# An antibody Fv against a Halieaceae ABM domain-containing protein

The surface covered by this antibody combined two helical stretches, a short loop and a strand of an ABM domain-containing protein from Halieaceae. Nonpolar side chains lay there among charged and polar ones.

Target sequence: MIIVTGTIESSEESIEAIKGAIAELEQATRAEEGCIDYVFSVELSRPDCIRIAEKWASKEALMAHMGQPHMATFQQAIAEHPPKSLDLKFFEAEETSLG

Starting Fv: VH: EVQLVESGGGLVQPGGSLRLSCAASGFIIRFSYIHWVRQAPGKGLEWVAGIDVRKGDTYYADSVKGRFTISADTSKNTAYLQMNSLRAEDTAVYYCARDLFFGIGLLDYWGQGTLVTVSS VL: DIQMTQSPSSLSASVGDRVTITCRASQFDKDAYVAWYQQKPGKAPKLLIYGASNLYSGVPSRFSGSGSGTDFTLTISSLQPEDFATYYCQQDYDGRLTFGQGTKVEIK

Predicted starting complex, target first:
């Protein structure tokens, strides 16, 4: 399983401008084979900051995602309303239990 | 619309220098990998250099390491290839290409290329 | 260094033929993925296949990719006149890219 965590630093104005594009990206991505979880959230204490959380069944599924048309569409929206920074981290992981 | 436009190619003598530019539009290079790939006349594609613009990490083919420097200016949305100590075997069309943010070797957009000729 | 060896280096085929091009990596890397590009004379390459088997947007469905480990294949199920080109495989490992030497496809 692949876990993706991310942080986008932007502005409230830019986030408002791309909310529709984010919603479309989330909907299309959640329909992809191997997408377990895919969400962008605004931080409650930092309304100009987005947190990204993703779960993918495999590295192959994440790879297939990177070339999808909805990714290209989202990148156009980002170019029109560029964030200040973007950080993504990738983890190979297994779900576990505490008992 | 994503575009990459190379410039700066030309005729240069062995031992000379050139700087190539790759002007990007329709995306932000700050969050991308940019690669230079060359093709000598009648030959195949050869990767030359890459940069993770966000982190500033650079990568070079052994054939150019120590002579070429890849860089980017995010304020101009432009990548560069500084080529020093040029040799006849560096004669090629030089393409710049975008690798997606993840840097997985998915070169989805390429420029038209700029010709570098190294000849005495 | 990973080397990518394509076979054949050239071929001639008729419109409608099934064409298969192979690409072999010199060593196995579980984190390595293969992309395939088409290049016509005087033009920049175009991405066809990424991640060994994923068809890039806008690429005709007659193109397909397969393979894993060290052996990868590009297939054109029914060759068309516009498929006259040179085809390259490419692998990425840790930010370094390697291209195969190319396969020229000529239409009879």

Binder residues carry the label HC (heavy chain) or LC (light chain) and are numbered sequentially along each chain; unlabelled residues belong to the target. All structures and binding effects here came from computer models, not experiments.

At the start, the light chain and HC CDR-H3 met the helical surface around Met63, Ala64 and Met66. CDR-H1 reached Ala79, the Pro82–Pro83 loop and strand residue Leu86, while CDR-H2 met Asp87. Each variant was built on, and compared with, the running best, initially the starting Fv.

## HC Ile28Leu

The replacement HC Ile28Leu, in CDR-H1, was predicted to be neutral. Leucine rested against Ala79 and Pro82 just as isoleucine had, suggesting that this nonpolar spot accepted either branching pattern. The starting design remained the running best.

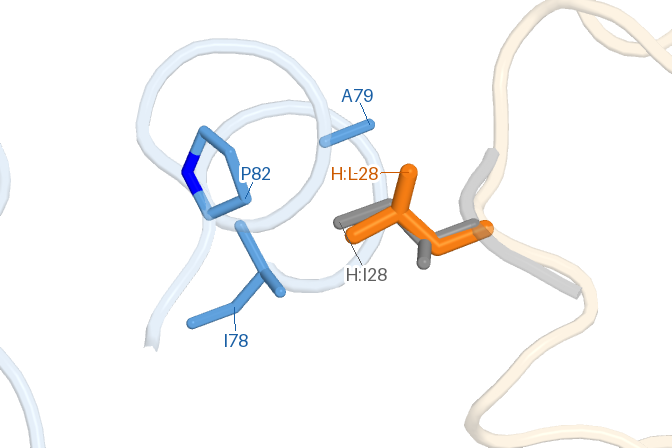
HC Ile28Leu beside Ile78, Ala79 and Pro82, with the old side chain gray, the new one orange and target residues blue. These views use one predicted model apiece and draw its polar contacts as dashes; the text follows the consensus of the predictions, so the two can differ.

## HC Phe102Tyr/Ile104Lys and LC Tyr50Leu

Together, these replacements were predicted to be deleterious and were dropped. In CDR-H3, HC Tyr102 kept Phe90 but lost Met66, and HC Lys104 gave up isoleucine's contacts with Met63 and Met66. The framework residue LC Tyr50 had covered Met63, Ala64 and Gly67 and hydrogen-bonded to the Ala64 backbone; leucine retained only Met63. HC Phe101 gained contacts with Leu62 and both methionines, apparently too little compensation.

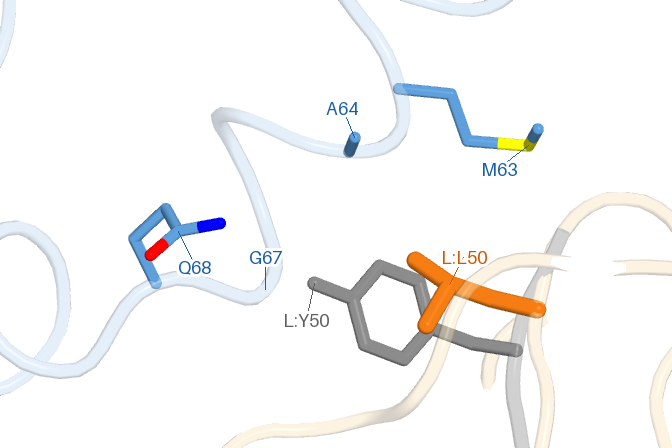
LC Tyr50Leu with Met63, Ala64, Gly67 and Gln68.

## HC Phe27Leu/Ile28Leu and LC Tyr50His

This variant was predicted to destabilize the complex severely and was discarded. The Fv could not be placed reliably, leaving the new contacts unknown. HC Ile28Leu had been tolerated alone, and HC Phe27 had only grazed Ala79. Histidine's shorter reach than LC Tyr50 toward the helix backbone was therefore a plausible but unproven cause.

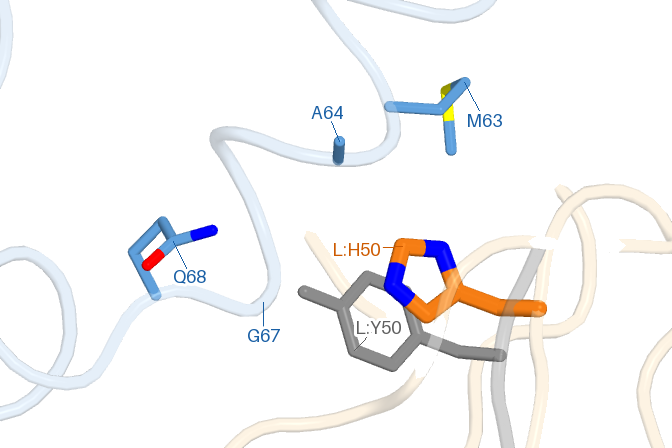
LC Tyr50His near Met63, Ala64, Gly67 and Gln68.

## HC Ile28Val and LC Asp31Asn/Asn54Pro

A strongly deleterious effect was predicted for this combination, which was also dropped. Again, no dependable binding geometry emerged. Valine shortened the side chain facing Ala79 and Pro82, asparagine removed the charge that paired LC Asp31 with Lys59, and proline constrained CDR-L2 where LC Asn54 had met Ala64. Their effects could not be separated.

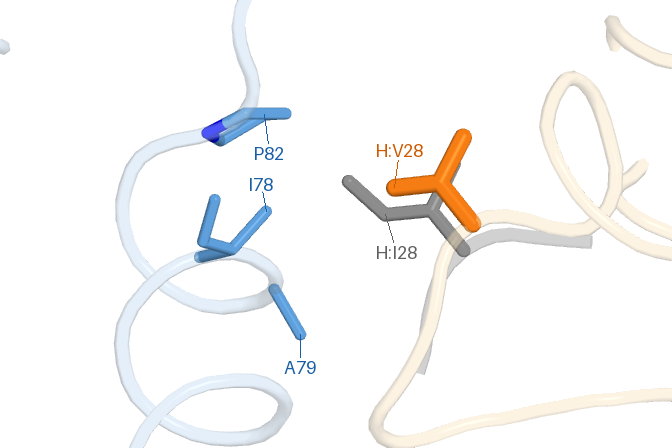
HC Ile28Val near Ile78, Ala79 and Pro82.

## HC Phe27Tyr and LC Tyr33Ser/Tyr56Glu

These replacements were predicted to destabilize the complex greatly, so the running best stood. The model gave no trustworthy arrangement of the partners. HC Phe27 and LC Tyr56 had only brushed Ala79 and Gly67, respectively, whereas LC Tyr33 in CDR-L1 had lain against Met63. Serine's inability to cover that methionine may have contributed.

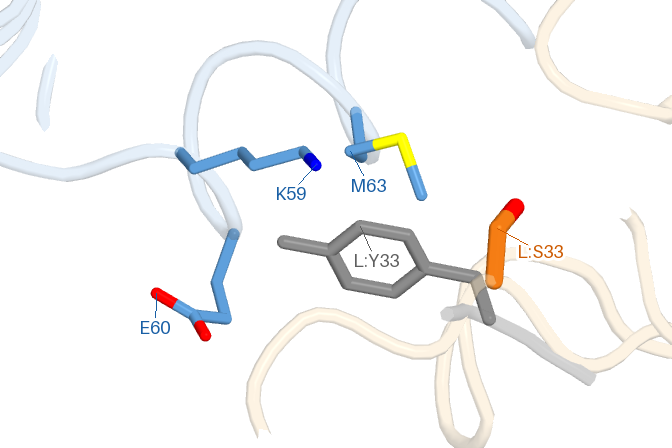
LC Tyr33Ser with Lys59, Glu60 and Met63.

## HC Arg54Gln and LC Ser53Lys

This pair was predicted to be beneficial and became the running best. In CDR-H2, arginine's salt bridge to Asp87 gave way to a glutamine hydrogen bond with the Leu86 backbone; amides suit the exposed peptide groups of a strand. In CDR-L2, lysine reached Glu60 and formed a salt bridge where serine had made no lasting contact. Either replacement, or both, could have supplied the gain.

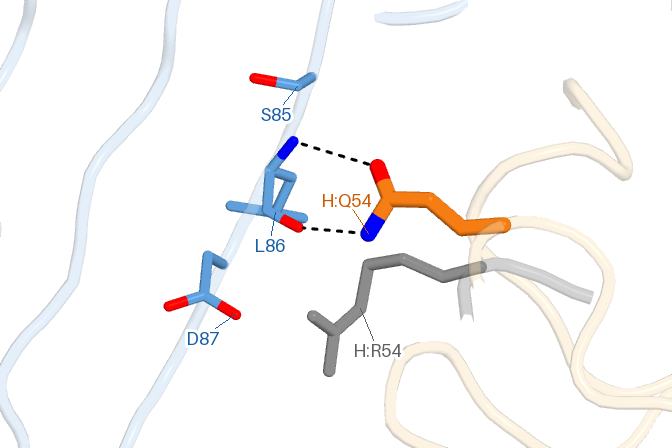
HC Arg54Gln beside Ser85, Leu86 and Asp87.

## LC Asn54Tyr

On its own, LC Asn54Tyr was predicted to be deleterious and was not kept. Tyrosine preserved the Ala64 contact and added a hydrogen bond to the Glu60 backbone. However, the LC Lys53–Glu60 salt bridge disappeared, as did a hydrogen bond from HC Arg30 to the Lys84 backbone. The bulky ring may have shifted the Fv's seating.

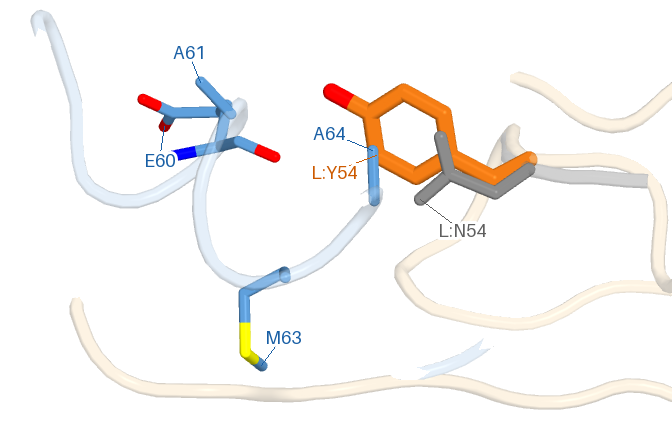
LC Asn54Tyr with Glu60, Ala61, Met63 and Ala64.

## HC Phe31Glu/Ile104Glu

The two glutamates were predicted to be highly deleterious and were rejected. HC Phe31 had spanned Pro83, Ser85 and Leu86, but glutamate kept only Leu86. HC Glu104 traded Met63 and Met66 for a salt bridge with Lys59, while HC Phe101 moved from Gln75 and Leu86 toward Leu62 and Met63. An ion pair probably could not repay the disruption of these largely nonpolar patches.

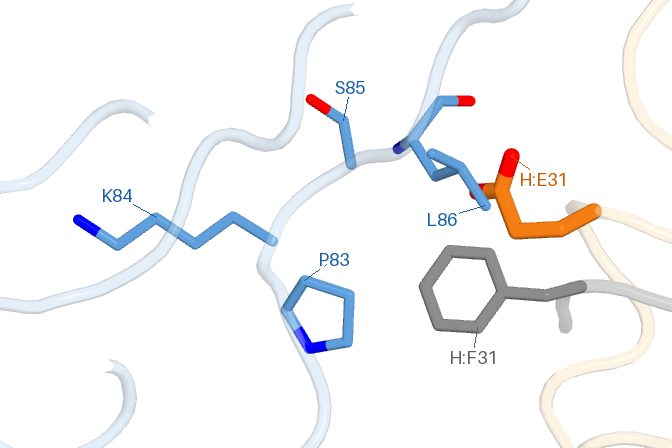
HC Phe31Glu beside Pro83, Lys84, Ser85 and Leu86.

## HC Leu106Asp

For HC Leu106Asp, in CDR-H3, the predicted effect was neutral, and the running best was unchanged. Leucine had only skimmed Gly67, and aspartate made no persistent contact, so this peripheral position seemed able to accept a charge. Elsewhere, gains and losses perhaps cancelled, with HC Phe101 exchanging Leu86 for Met66 and Met71.

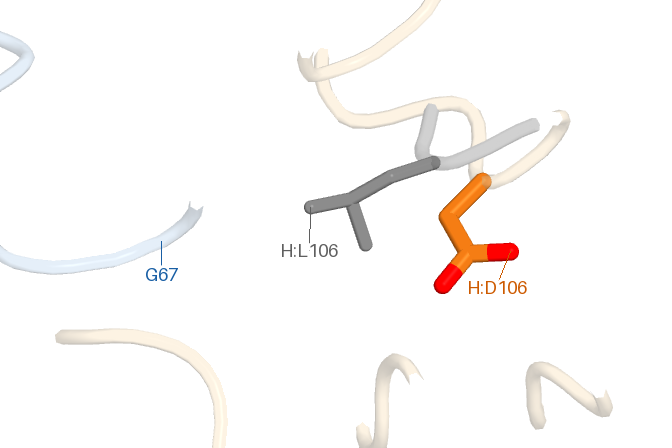
HC Leu106Asp near Gly67.

## HC Gly103Leu/Ile104Pro and LC Asn54Ile

This variant was predicted to stabilize the complex and became the running best. HC Leu103 took over Met63 and Met66 from HC position 104, where proline made no steady contact but may have stiffened the loop. LC Ile54 added Met63 to the existing Ala64 contact. HC Phe101 gained Phe74 and HC Phe102 gained Leu86, although LC Tyr50 lost some packing. Better nonpolar coverage was a likely explanation, but no replacement could be credited individually.

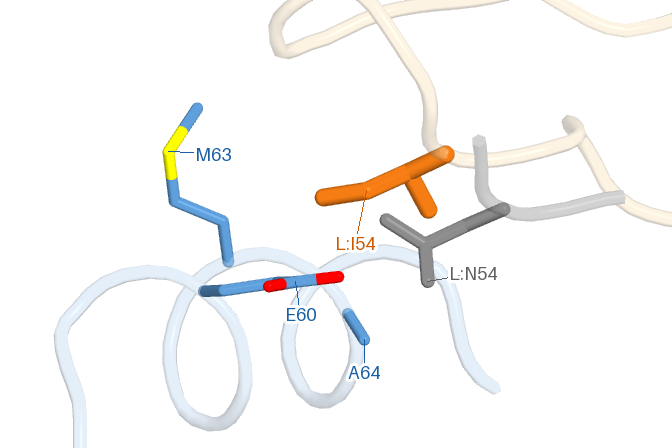
LC Asn54Ile with Glu60, Met63 and Ala64.

## HC Ile28Leu/Arg30Gln/Ser32Ile

A large destabilization was predicted for these CDR-H1 replacements, and none was retained. HC Leu28 added Pro82 to its Ala79 contact, while HC position 32 stayed marginal to Gln75. HC Gln30 lost arginine's hydrogen bond to the Pro83 backbone and merely grazed Lys84. HC Phe101 and HC Phe102 also lost Phe74 and Met71, respectively, suggesting a disturbance that spread into CDR-H3.

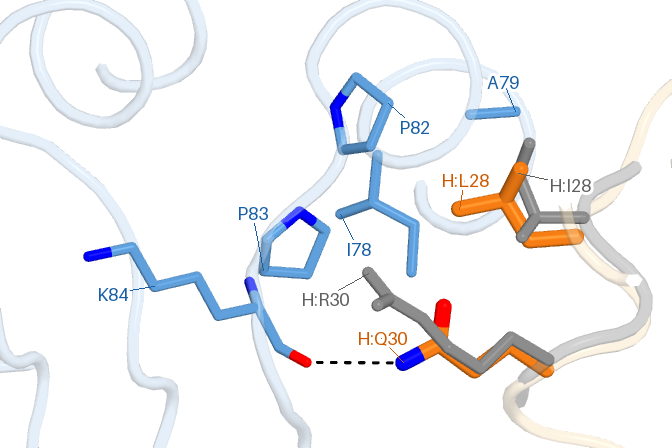
HC Ile28Leu/Arg30Gln with Ile78, Ala79, Pro82, Pro83 and Lys84.

## LC Ala52Asn

The CDR-L2 replacement LC Ala52Asn was predicted to be beneficial and was carried forward as the running best. Neither side chain held a contact with the target. Instead, Glu60 changed partners, leaving LC Lys53 to lie against and hydrogen-bond with LC Tyr33. The benefit was thus presumably indirect, and the earlier salt bridge appeared dispensable.

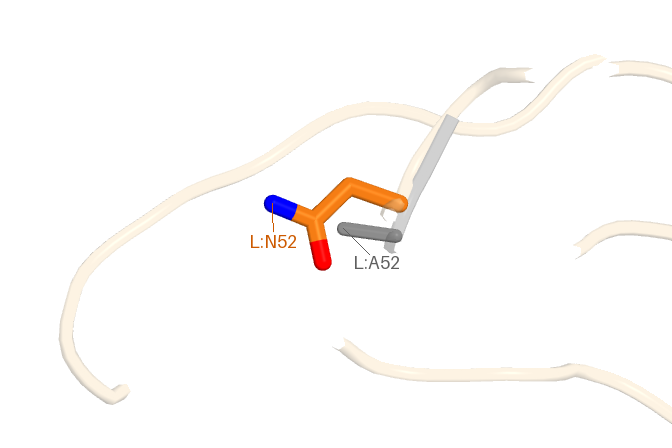
LC Ala52Asn, with no target residue near enough to be drawn.

## LC Tyr50Leu/Ile54Leu

This pair was predicted to be strongly deleterious and was set aside. LC Tyr50 had been hydrogen-bonding to the backbone at Met63, Ala64 and Gly67; leucine, lacking a hydroxyl, kept only the nonpolar Met63 contact. LC Leu54 retained Met63 and Ala64 and added Glu60. The missing tyrosine was therefore the likelier cause, though it was not tested alone.

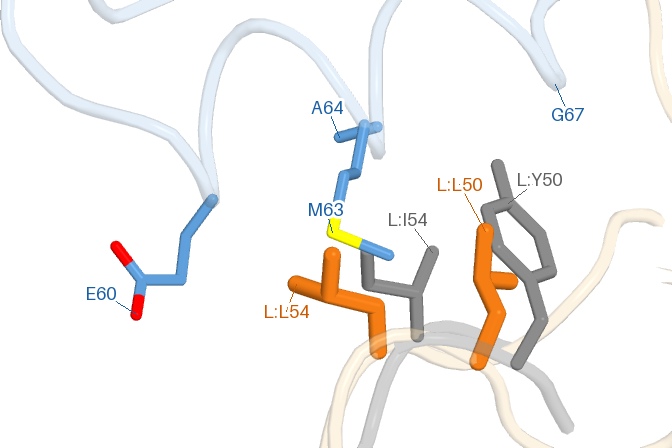
LC Tyr50Leu/Ile54Leu with Glu60, Met63, Ala64 and Gly67.

## HC Phe31Met/Leu100Tyr and LC Tyr33Trp

The combination was predicted to destabilize the complex sharply and was not adopted. HC Met31 kept Pro83 and Leu86 but lost Ile78 and Ser85. HC Tyr100 left Gly67 to hydrogen-bond with Gln75 and the Met66 backbone, while neighboring HC Phe101 lost Phe74 and Gln75. LC Trp33 kept Lys59 and Met63 but lost Glu60. The new polar contacts apparently did not offset these losses.

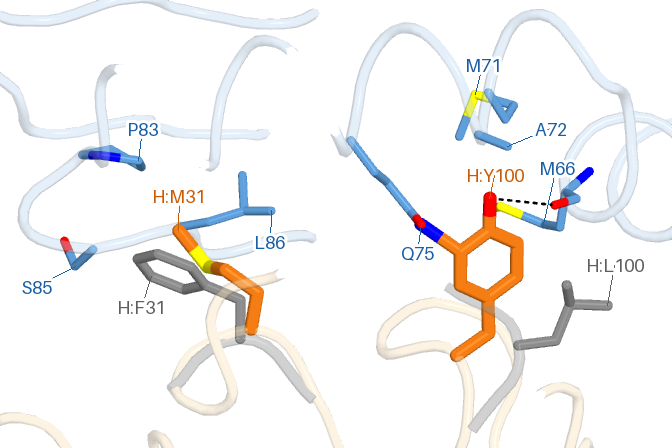
HC Phe31Met/Leu100Tyr with Met66, Met71, Gln75, Pro83, Ser85 and Leu86.

## HC Phe27Arg

Alone, HC Phe27Arg was predicted to be severely deleterious, leaving the running best in place. Phenylalanine had only brushed Gln75 and Ala79, whereas arginine hydrogen-bonded to Gln75. Yet HC Phe31 lost Ile78, HC Phe101 lost Phe74 and HC Phe102 lost Met71. An aromatic residue here often supports the CDR-H1 fold, so the original ring may have positioned its neighbors.

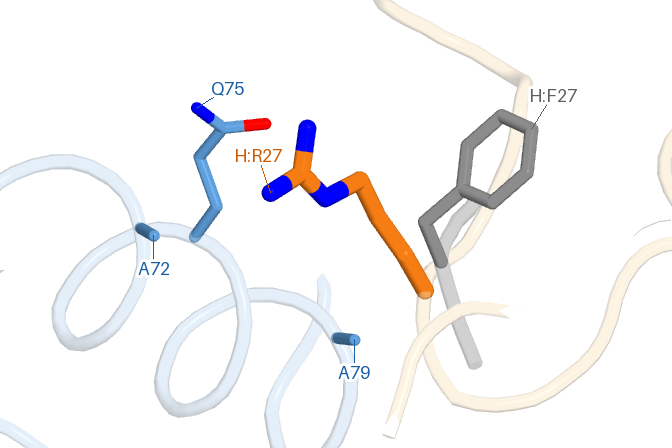
HC Phe27Arg near Ala72, Gln75 and Ala79.

## LC Ile54Tyr

A strongly deleterious outcome was predicted for LC Ile54Tyr, which was discarded. Tyrosine kept Met63 and Ala64 and again hydrogen-bonded to the Glu60 backbone. Farther away, HC Phe31 lost Ile78, HC Leu100 lost Gly67 and HC Lys55 lost its salt bridge to Asp87. As with LC Asn54Tyr, accommodating the ring seemed to cost contacts elsewhere.

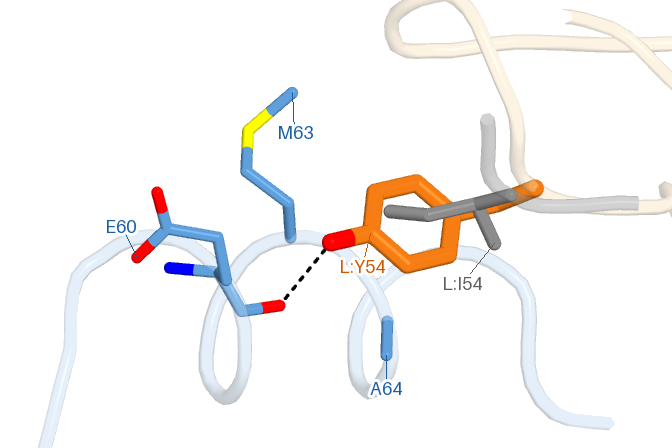
LC Ile54Tyr with Glu60, Met63 and Ala64.

## HC Gln54Thr/Phe101His

These replacements were predicted to destabilize the complex greatly and were dropped. The shorter HC Thr54 lost the hydrogen bond to the Leu86 backbone. HC Phe101 had nestled among Met71, Phe74, Gln75 and Leu86, but histidine held none of them, probably being too polar for that cluster. Either loss could have contributed.

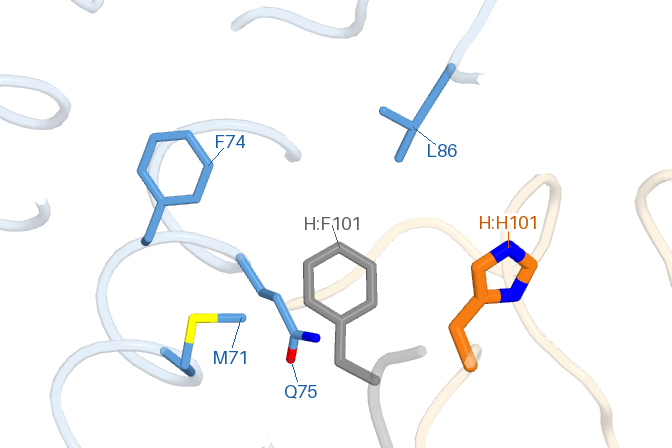
HC Phe101His with Met71, Phe74, Gln75 and Leu86.

## The final design

The overall best was the variant that added LC Ala52Asn. It carried HC Arg54Gln/Gly103Leu/Ile104Pro and LC Ala52Asn/Ser53Lys/Asn54Ile. Its interface was modelled with confidence, and it was predicted to stabilize the complex far more than the starting Fv did.

Final Fv: VH: EVQLVESGGGLVQPGGSLRLSCAASGFIIRFSYIHWVRQAPGKGLEWVAGIDVQKGDTYYADSVKGRFTISADTSKNTAYLQMNSLRAEDTAVYYCARDLFFLPGLLDYWGQGTLVTVSS VL: DIQMTQSPSSLSASVGDRVTITCRASQFDKDAYVAWYQQKPGKAPKLLIYGNKILYSGVPSRFSGSGSGTDFTLTISSLQPEDFATYYCQQDYDGRLTFGQGTKVEIK

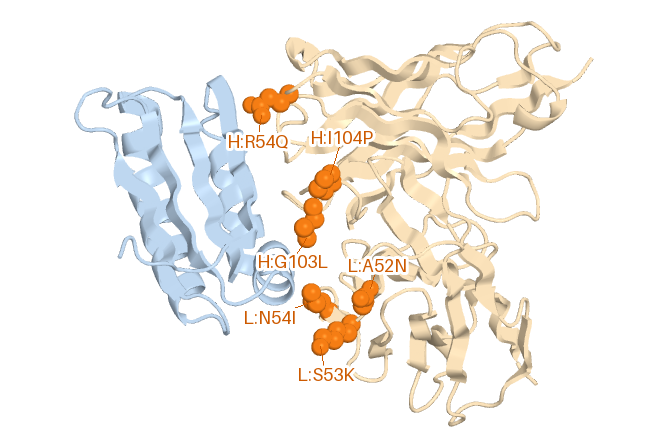
The final complex, with the target pale blue, the binder pale orange and side chains that differ from the start as orange spheres.

## What this target wants from a binder

The predictions favored broad nonpolar coverage. HC Phe101 and HC Phe102 together covered Met66, Met71, Phe74, Leu86 and Leu88, and HC Phe31 spanned Ile78 to the strand. Aliphatic side chains suited the helices: HC Leu103 against Met63 and Met66, LC Ile54 against Met63 and Ala64, and HC Ile28 against Ala79.

Around this core, the favored design placed polar groups on the target's backbone, with LC Tyr50 at the helix, HC Arg30 at Pro83 and HC Gln54 at Leu86. LC Tyr33 engaged Glu60, supported indirectly by LC Asn52, and HC Lys55 paired with Asp87.

The clearest things to avoid, each tested alone, were tyrosine at LC position 54 and arginine at HC position 27. Combined variants also argued against replacing LC Tyr50, LC Tyr33, HC Phe31 or HC Phe101, and against charge at HC position 104. Overall, the predictions favored new hydrogen bonds and salt bridges only when the nonpolar core stayed intact.